The target is an ABM domain-containing protein from Agromyces sp. Soil535.

Target sequence: MGVVMTQPFILVASYPVKPNKLDEIQDRCQSIAALVESNEPQLLAFHFYFDEAGGRLGVIQVHPDAASMERHMEVIAEHLATAWDWLDDEGGEQHWFGTPPDVLTHYAVEHGETVDAFAAHVAGFTRSQASLVG

Starting binder sequence: SDADLSPEERKAKADEMMEEFYRLLKEYRRLGGKDKALKKEIFAYALEIIRRLPEVAGEVAILLWFLVFGRR

Every statement about binding rests on a computed assessment of a modelled structure, and nothing is measured.

## Variant 1: position 63

The binder takes threonine in place of Leu63, a third-helix residue touching the target's Val103 and Tyr107. Predicted affinity is essentially unchanged, so the starting design remains the reference, the best design so far and the basis of each new variant. Thr63 keeps only Tyr107, while the binder shifts and its Trp65 gains contacts that may compensate.

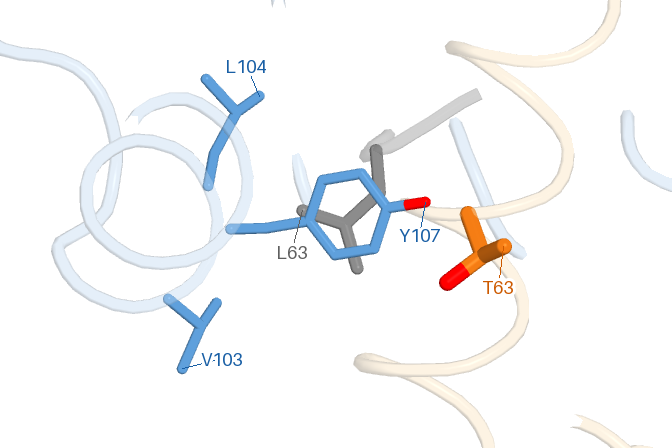
Threonine (orange) in place of the binder's Leu63 (gray), with target Val103, Leu104 and Tyr107 in blue. The close-ups each come from a single predicted structure, whose polar contacts are dashed; some don't hold up in repeat predictions, and the text doesn't count them.

## Variant 2: positions 25 and 43

This variant has arginine in place of Leu25, which touches target Tyr107, and tryptophan in place of Phe43, which lies against target Leu80, Ala81 and Trp84. It is a poorer predicted binder and is dropped. Arg25 forms a salt bridge with target Glu113 and Trp43 keeps the old ring's partners, so the contacts do not explain the loss.

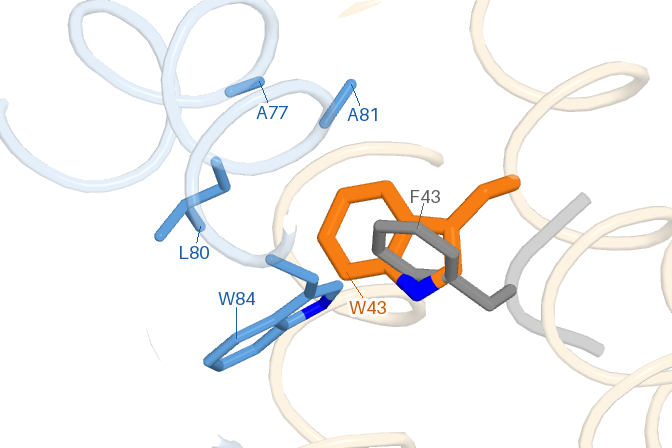
Tryptophan in place of Phe43, with target Leu80, Ala81 and Trp84.

## Variant 3: position 65

Leucine goes in place of Trp65, which rests on target Met73 and Leu80. Predicted binding stays level, and the reference stands. Leu65 meets target Met69, Met73 and Trp96, suggesting that a smaller hydrophobic side chain can serve here.

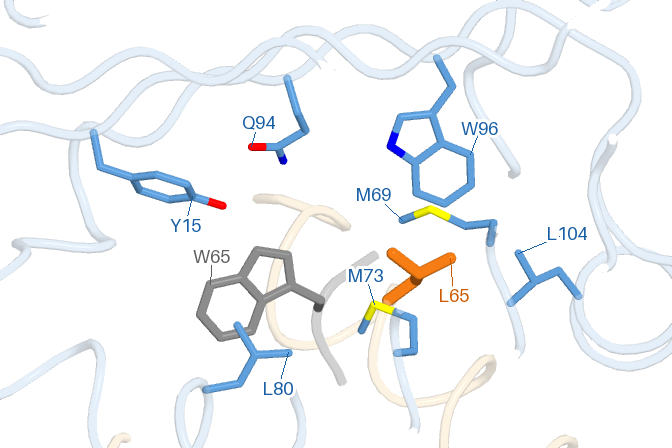
Leucine in place of Trp65, with target Met69, Met73, Leu80 and Trp96.

## Variant 4: positions 62 and 69

The third helix takes leucine in place of Ile62 and tryptophan in place of Phe69. Ile62 touches target Glu70, Met73, Pro101, Val103 and Leu104, while Phe69 touches target Trp84 and Asp89. The variant is predicted to bind more tightly and becomes the reference.

Leu62 retains Met73, Pro101 and Leu104, and Trp69 spreads across target Tyr15, Leu80, Ala83, Trp84 and Leu87. The larger ring plausibly fills this hydrophobic patch better, although neither mutation is tested alone.

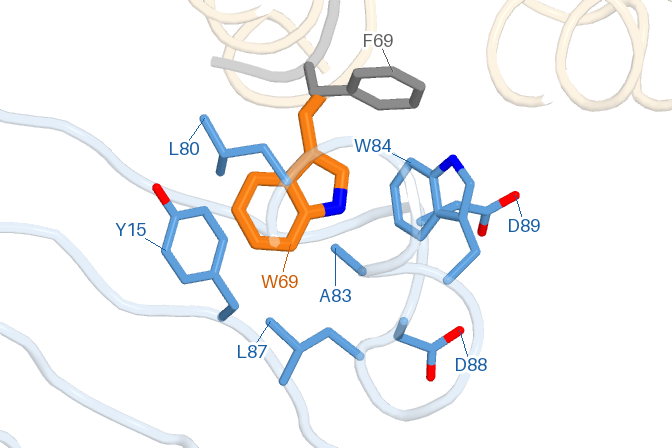
Tryptophan in place of Phe69, with target Tyr15, Leu80, Ala83, Trp84 and Leu87.

## Variant 5: positions 51 and 67

Lysine goes in place of Arg51, which forms a salt bridge with target Glu78, and tryptophan in place of Leu67, which touches target Tyr107. Predicted affinity holds steady, and neither is kept. Trp67 adds target Leu104, Ala108, Glu113 and Val115, whereas Lys51 has no lasting partner, so gain and loss may cancel.

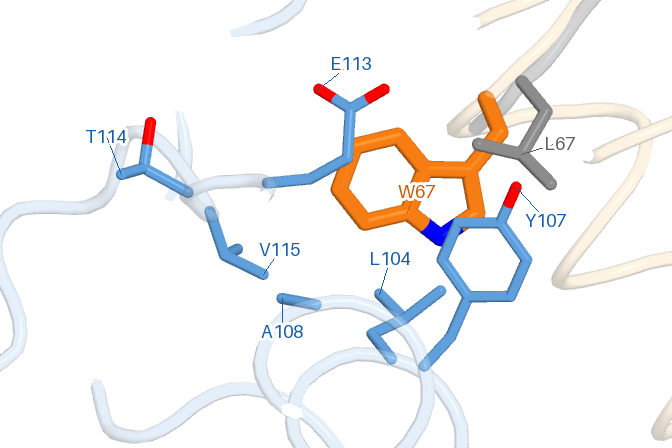
Tryptophan in place of Leu67, with target Leu104, Tyr107, Ala108, Glu113 and Val115.

## Variant 6: positions 59 and 62

The mutations are aspartate in place of Glu59, which touches target Val103, and methionine in place of Leu62, which touches target Met73, Pro101 and Leu104. The result is a comparable predicted binder, leaving the reference unchanged. Asp59 keeps Val103, and Met62 also reaches target Met69, Glu70, Trp96 and Val103. Contacts lost along the binder's second helix may offset that reach.

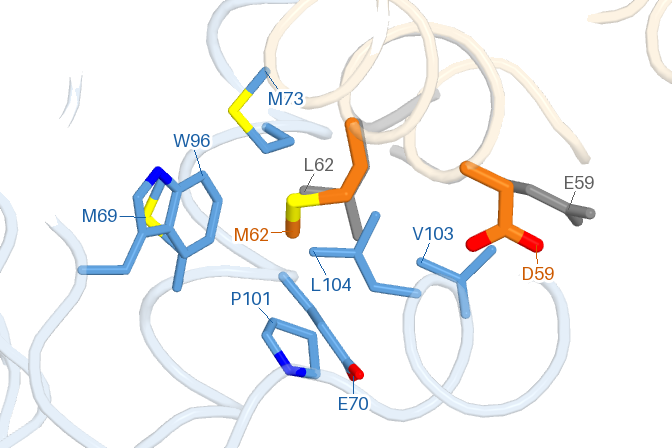
Methionine in place of Leu62 and aspartate in place of Glu59, with target Met73, Pro101, Val103 and Leu104.

## Variant 7: position 66

Alanine goes in place of Phe66, whose ring meets target Trp96, Leu104 and Val115. Predicted affinity hardly moves, and Phe66 stays. Ala66 still touches Trp96 and Leu104, and backbone hydrogen bonds appear between the binder and target Gln94, perhaps making up for the ring.

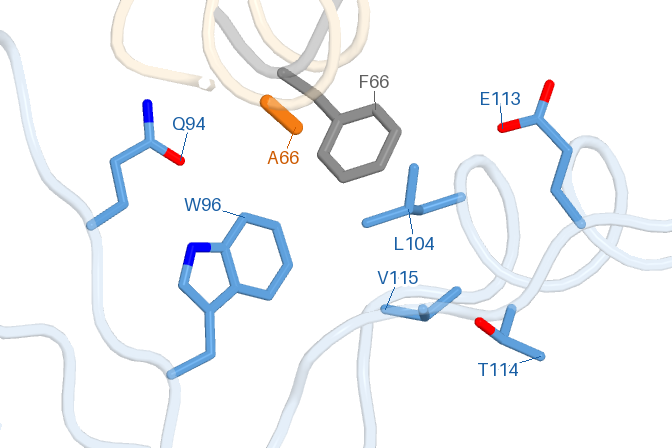
Alanine in place of Phe66, with target Trp96, Leu104 and Val115.

## Variant 8: position 65

Leucine in place of Trp65 returns, now alongside the binder's Leu62 and Trp69. Here Trp65 touches target Leu11, Met69, Met73, Leu80, Gln94 and Trp96, and hydrogen-bonds to Tyr15. Predicted affinity increases, making this the reference.

Leu65 keeps Met73, Leu80, Gln94 and Trp96 and adds a backbone hydrogen bond with Gln94. The same mutation is neutral in variant 3, so its value appears to depend on its neighbours. Possibly two tryptophans a helical turn apart crowd each other around target Tyr15 and Leu80.

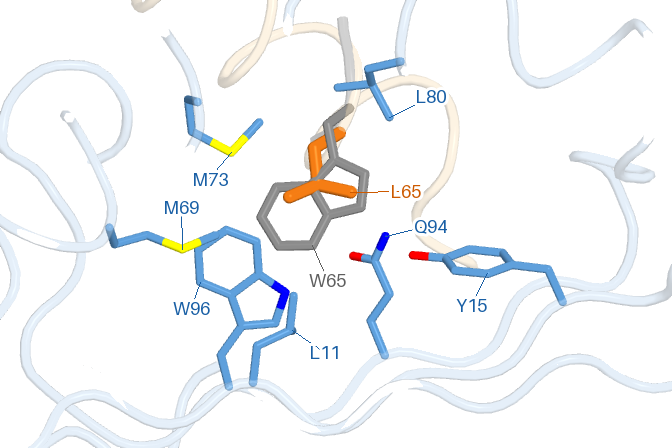
Leucine in place of Trp65, with target Tyr15, Met73, Leu80, Gln94 and Trp96.

## Variant 9: position 65

Lysine goes in place of Leu65, which sits among target Met73, Leu80, Gln94 and Trp96. This variant is predicted to bind far more weakly and is discarded. No reliable bound structure emerges, probably because burying a charge is costly where nonpolar leucine and tryptophan both fit.

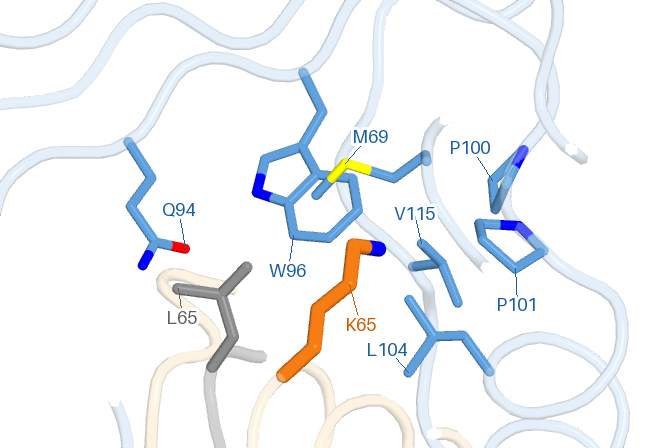
Lysine in place of Leu65, overlaid on the reference's pose, with target Met69, Gln94, Trp96 and Leu104.

## Variant 10: position 26

The first helix takes leucine in place of Lys26, which touches target His111. Predicted binding is much the same, so Lys26 remains. Leu26 adds target Tyr107, while the binder's Trp69 loses target Leu80 and Asp88, possibly an even trade.

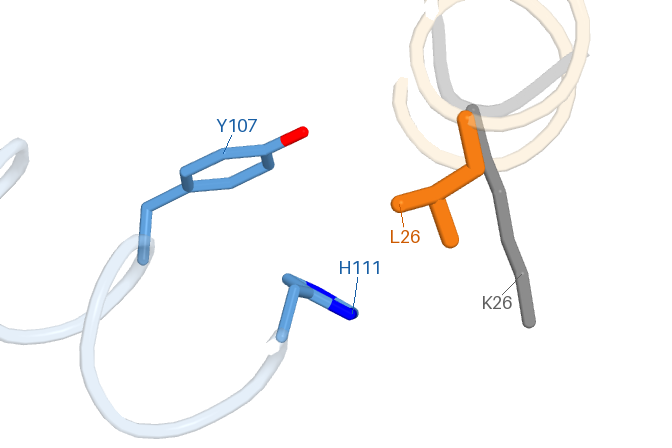
Leucine in place of Lys26, with target Tyr107 and His111.

## Variant 11: position 67

Isoleucine goes in place of Leu67, which leans on target Tyr107. There is no clear change in predicted affinity, and the reference stands. Ile67 makes the same contact, suggesting that this position accepts various hydrophobic shapes.

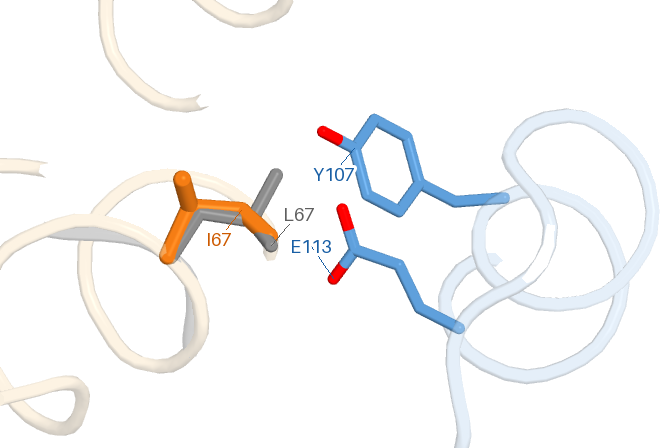
Isoleucine in place of Leu67, with target Tyr107 and Glu113.

## Variant 12: position 43

The second helix takes proline in place of Phe43, which touches target Ala81 and Trp84. This is a better predicted binder and becomes the reference.

Pro43 keeps Trp84, now joined there by the binder's Ile42. Binder Tyr28 gains a hydrogen bond to target Asp89, and binder Lys34 a salt bridge to target Glu90, though some packing is lost elsewhere. Proline is compact and can bend a helix, so it may let this region settle differently against the target's acidic loop.

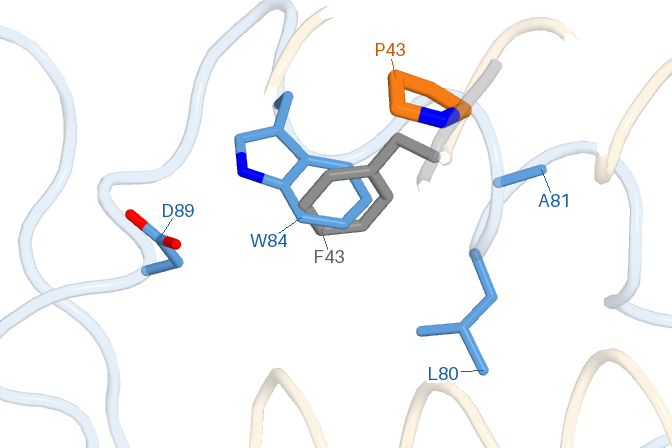
Proline in place of Phe43, with target Ala81, Trp84 and Asp89.

## Variant 13: position 68

Asparagine goes in place of Val68, which lies against target Trp84 and Asp89. Predicted affinity decreases sharply, and Val68 stays. The model finds no dependable placement for the binder. A polar amide is probably a poor substitute for valine's methyl groups against the tryptophan ring.

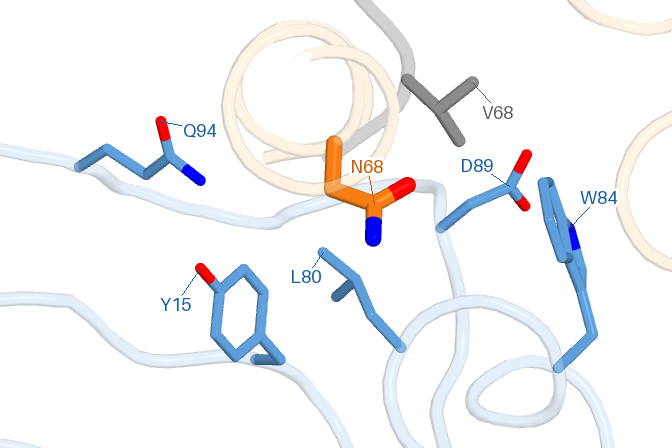
Asparagine in place of Val68, overlaid on the reference's pose, with target Tyr15, Trp84 and Asp89.

## Variant 14: position 68

Glutamine goes in place of Val68, at the same contact with target Trp84 and Asp89. The variant is predicted to bind more weakly and is set aside. Gln68 leaves both partners, touching target Tyr15 and forming a hydrogen bond between its backbone and that of target Gly92. Both amide results suggest a need for nonpolar packing on Trp84.

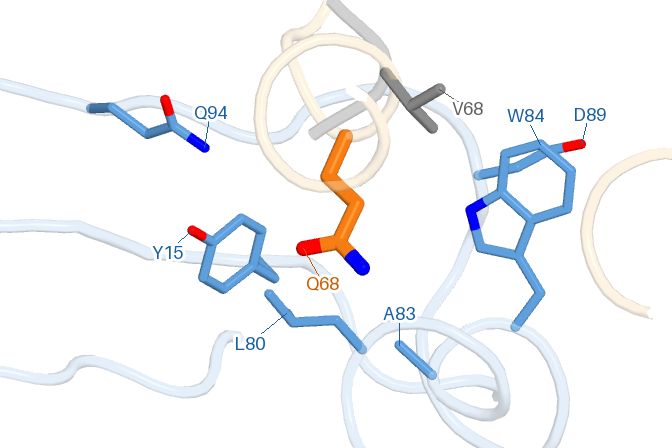
Glutamine in place of Val68, with target Tyr15, Trp84 and Asp89.

## Variant 15: positions 43 and 58

Tryptophan goes in place of Pro43, which touches target Trp84, and isoleucine in place of Gly58, which grazes target Met73 and Glu74. The pair gives a far poorer predicted binder and is dropped. No trustworthy complex is modelled. Added bulk may obstruct the fit at either site, but the effects cannot be separated.

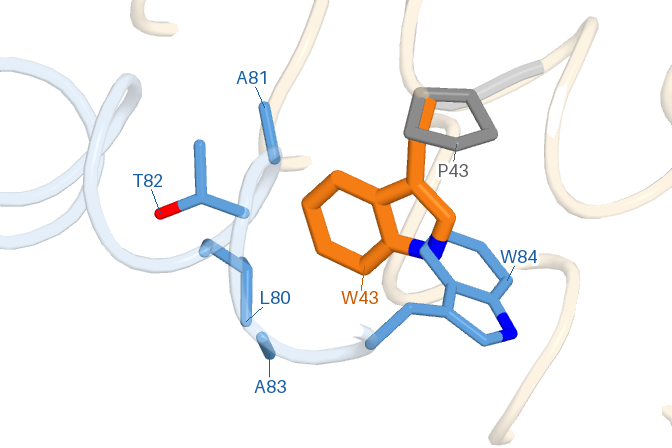
Tryptophan in place of Pro43, overlaid on the reference's pose, with target Leu80, Ala81 and Trp84.

## Variant 16: position 39

Phenylalanine goes in place of Lys39, which only brushes target Trp84 and Asp89. A large decrease in predicted affinity follows, so Lys39 stays. Phe39 rests on both residues, but the contacts gained in variant 12 by binder Tyr28, Lys34 and Ile42 disappear. The ring may displace them, and it also removes a positive charge beside an acidic loop.

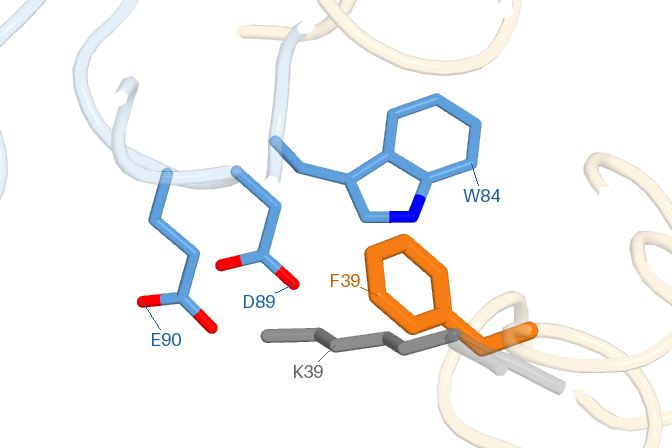
Phenylalanine in place of Lys39, with target Trp84, Asp89 and Glu90.

## Variant 17: positions 42 and 58

Leucine goes in place of Ile42, which touches target Trp84, and aspartate in place of Gly58, which skims target Met73 and Glu74. Predicted affinity decreases, and neither is kept. Leu42 retains Trp84, while Asp58 presses against Met73 and Glu74. Repulsion between the carboxylates is plausible, though Leu42 may contribute.

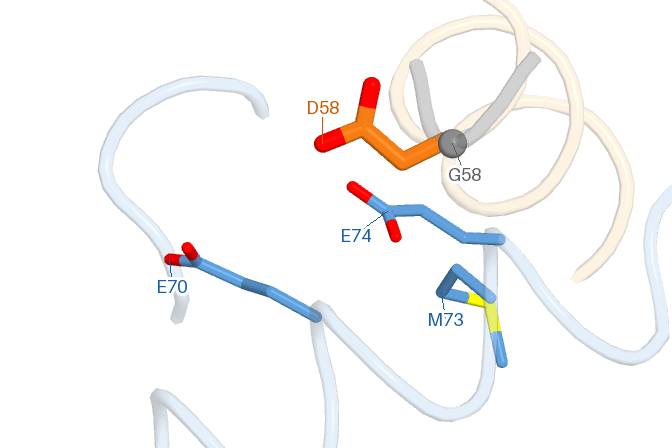
Aspartate in place of Gly58, with target Glu70, Met73 and Glu74.

## The final design

Variant 12 is the best overall and is predicted to bind far more tightly than the starting design. It carries Pro43, Leu62, Leu65 and Trp69.

Final sequence: SDADLSPEERKAKADEMMEEFYRLLKEYRRLGGKDKALKKEIPAYALEIIRRLPEVAGEVALLLLFLVWGRR

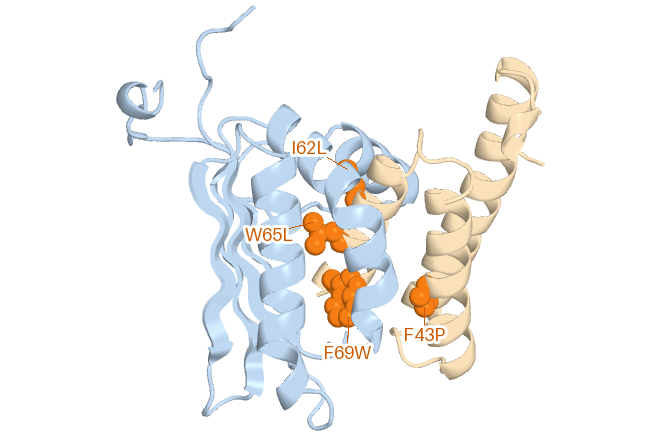
The final complex, with the target pale blue, the binder pale orange and side chains that differ from the start as orange spheres.

## What the target wants

The predictions favor a hydrophobic face on the binder's third helix. Leucines at 62 and 65 cover the target's Met73, Trp96 and Leu104 region, Val68 meets target Trp84, and Trp69 fills the patch around target Tyr15, Trp84 and Leu87. Binder positions 26, 63, 66 and 67 tolerate the substitutions tried.

Beside that face, they favor proline at binder position 43, with Ile42 also on target Trp84. They also favor polar or positive partners for the target's Asp89 and Glu90, supplied by binder Tyr28, Lys34 and nearby Lys39.

In the binder, they argue against lysine at 65, amide side chains at 68 and phenylalanine at 39. Tryptophan at 43 and isoleucine or aspartate at 58 also look unfavorable, with less certainty because each appears only alongside another mutation.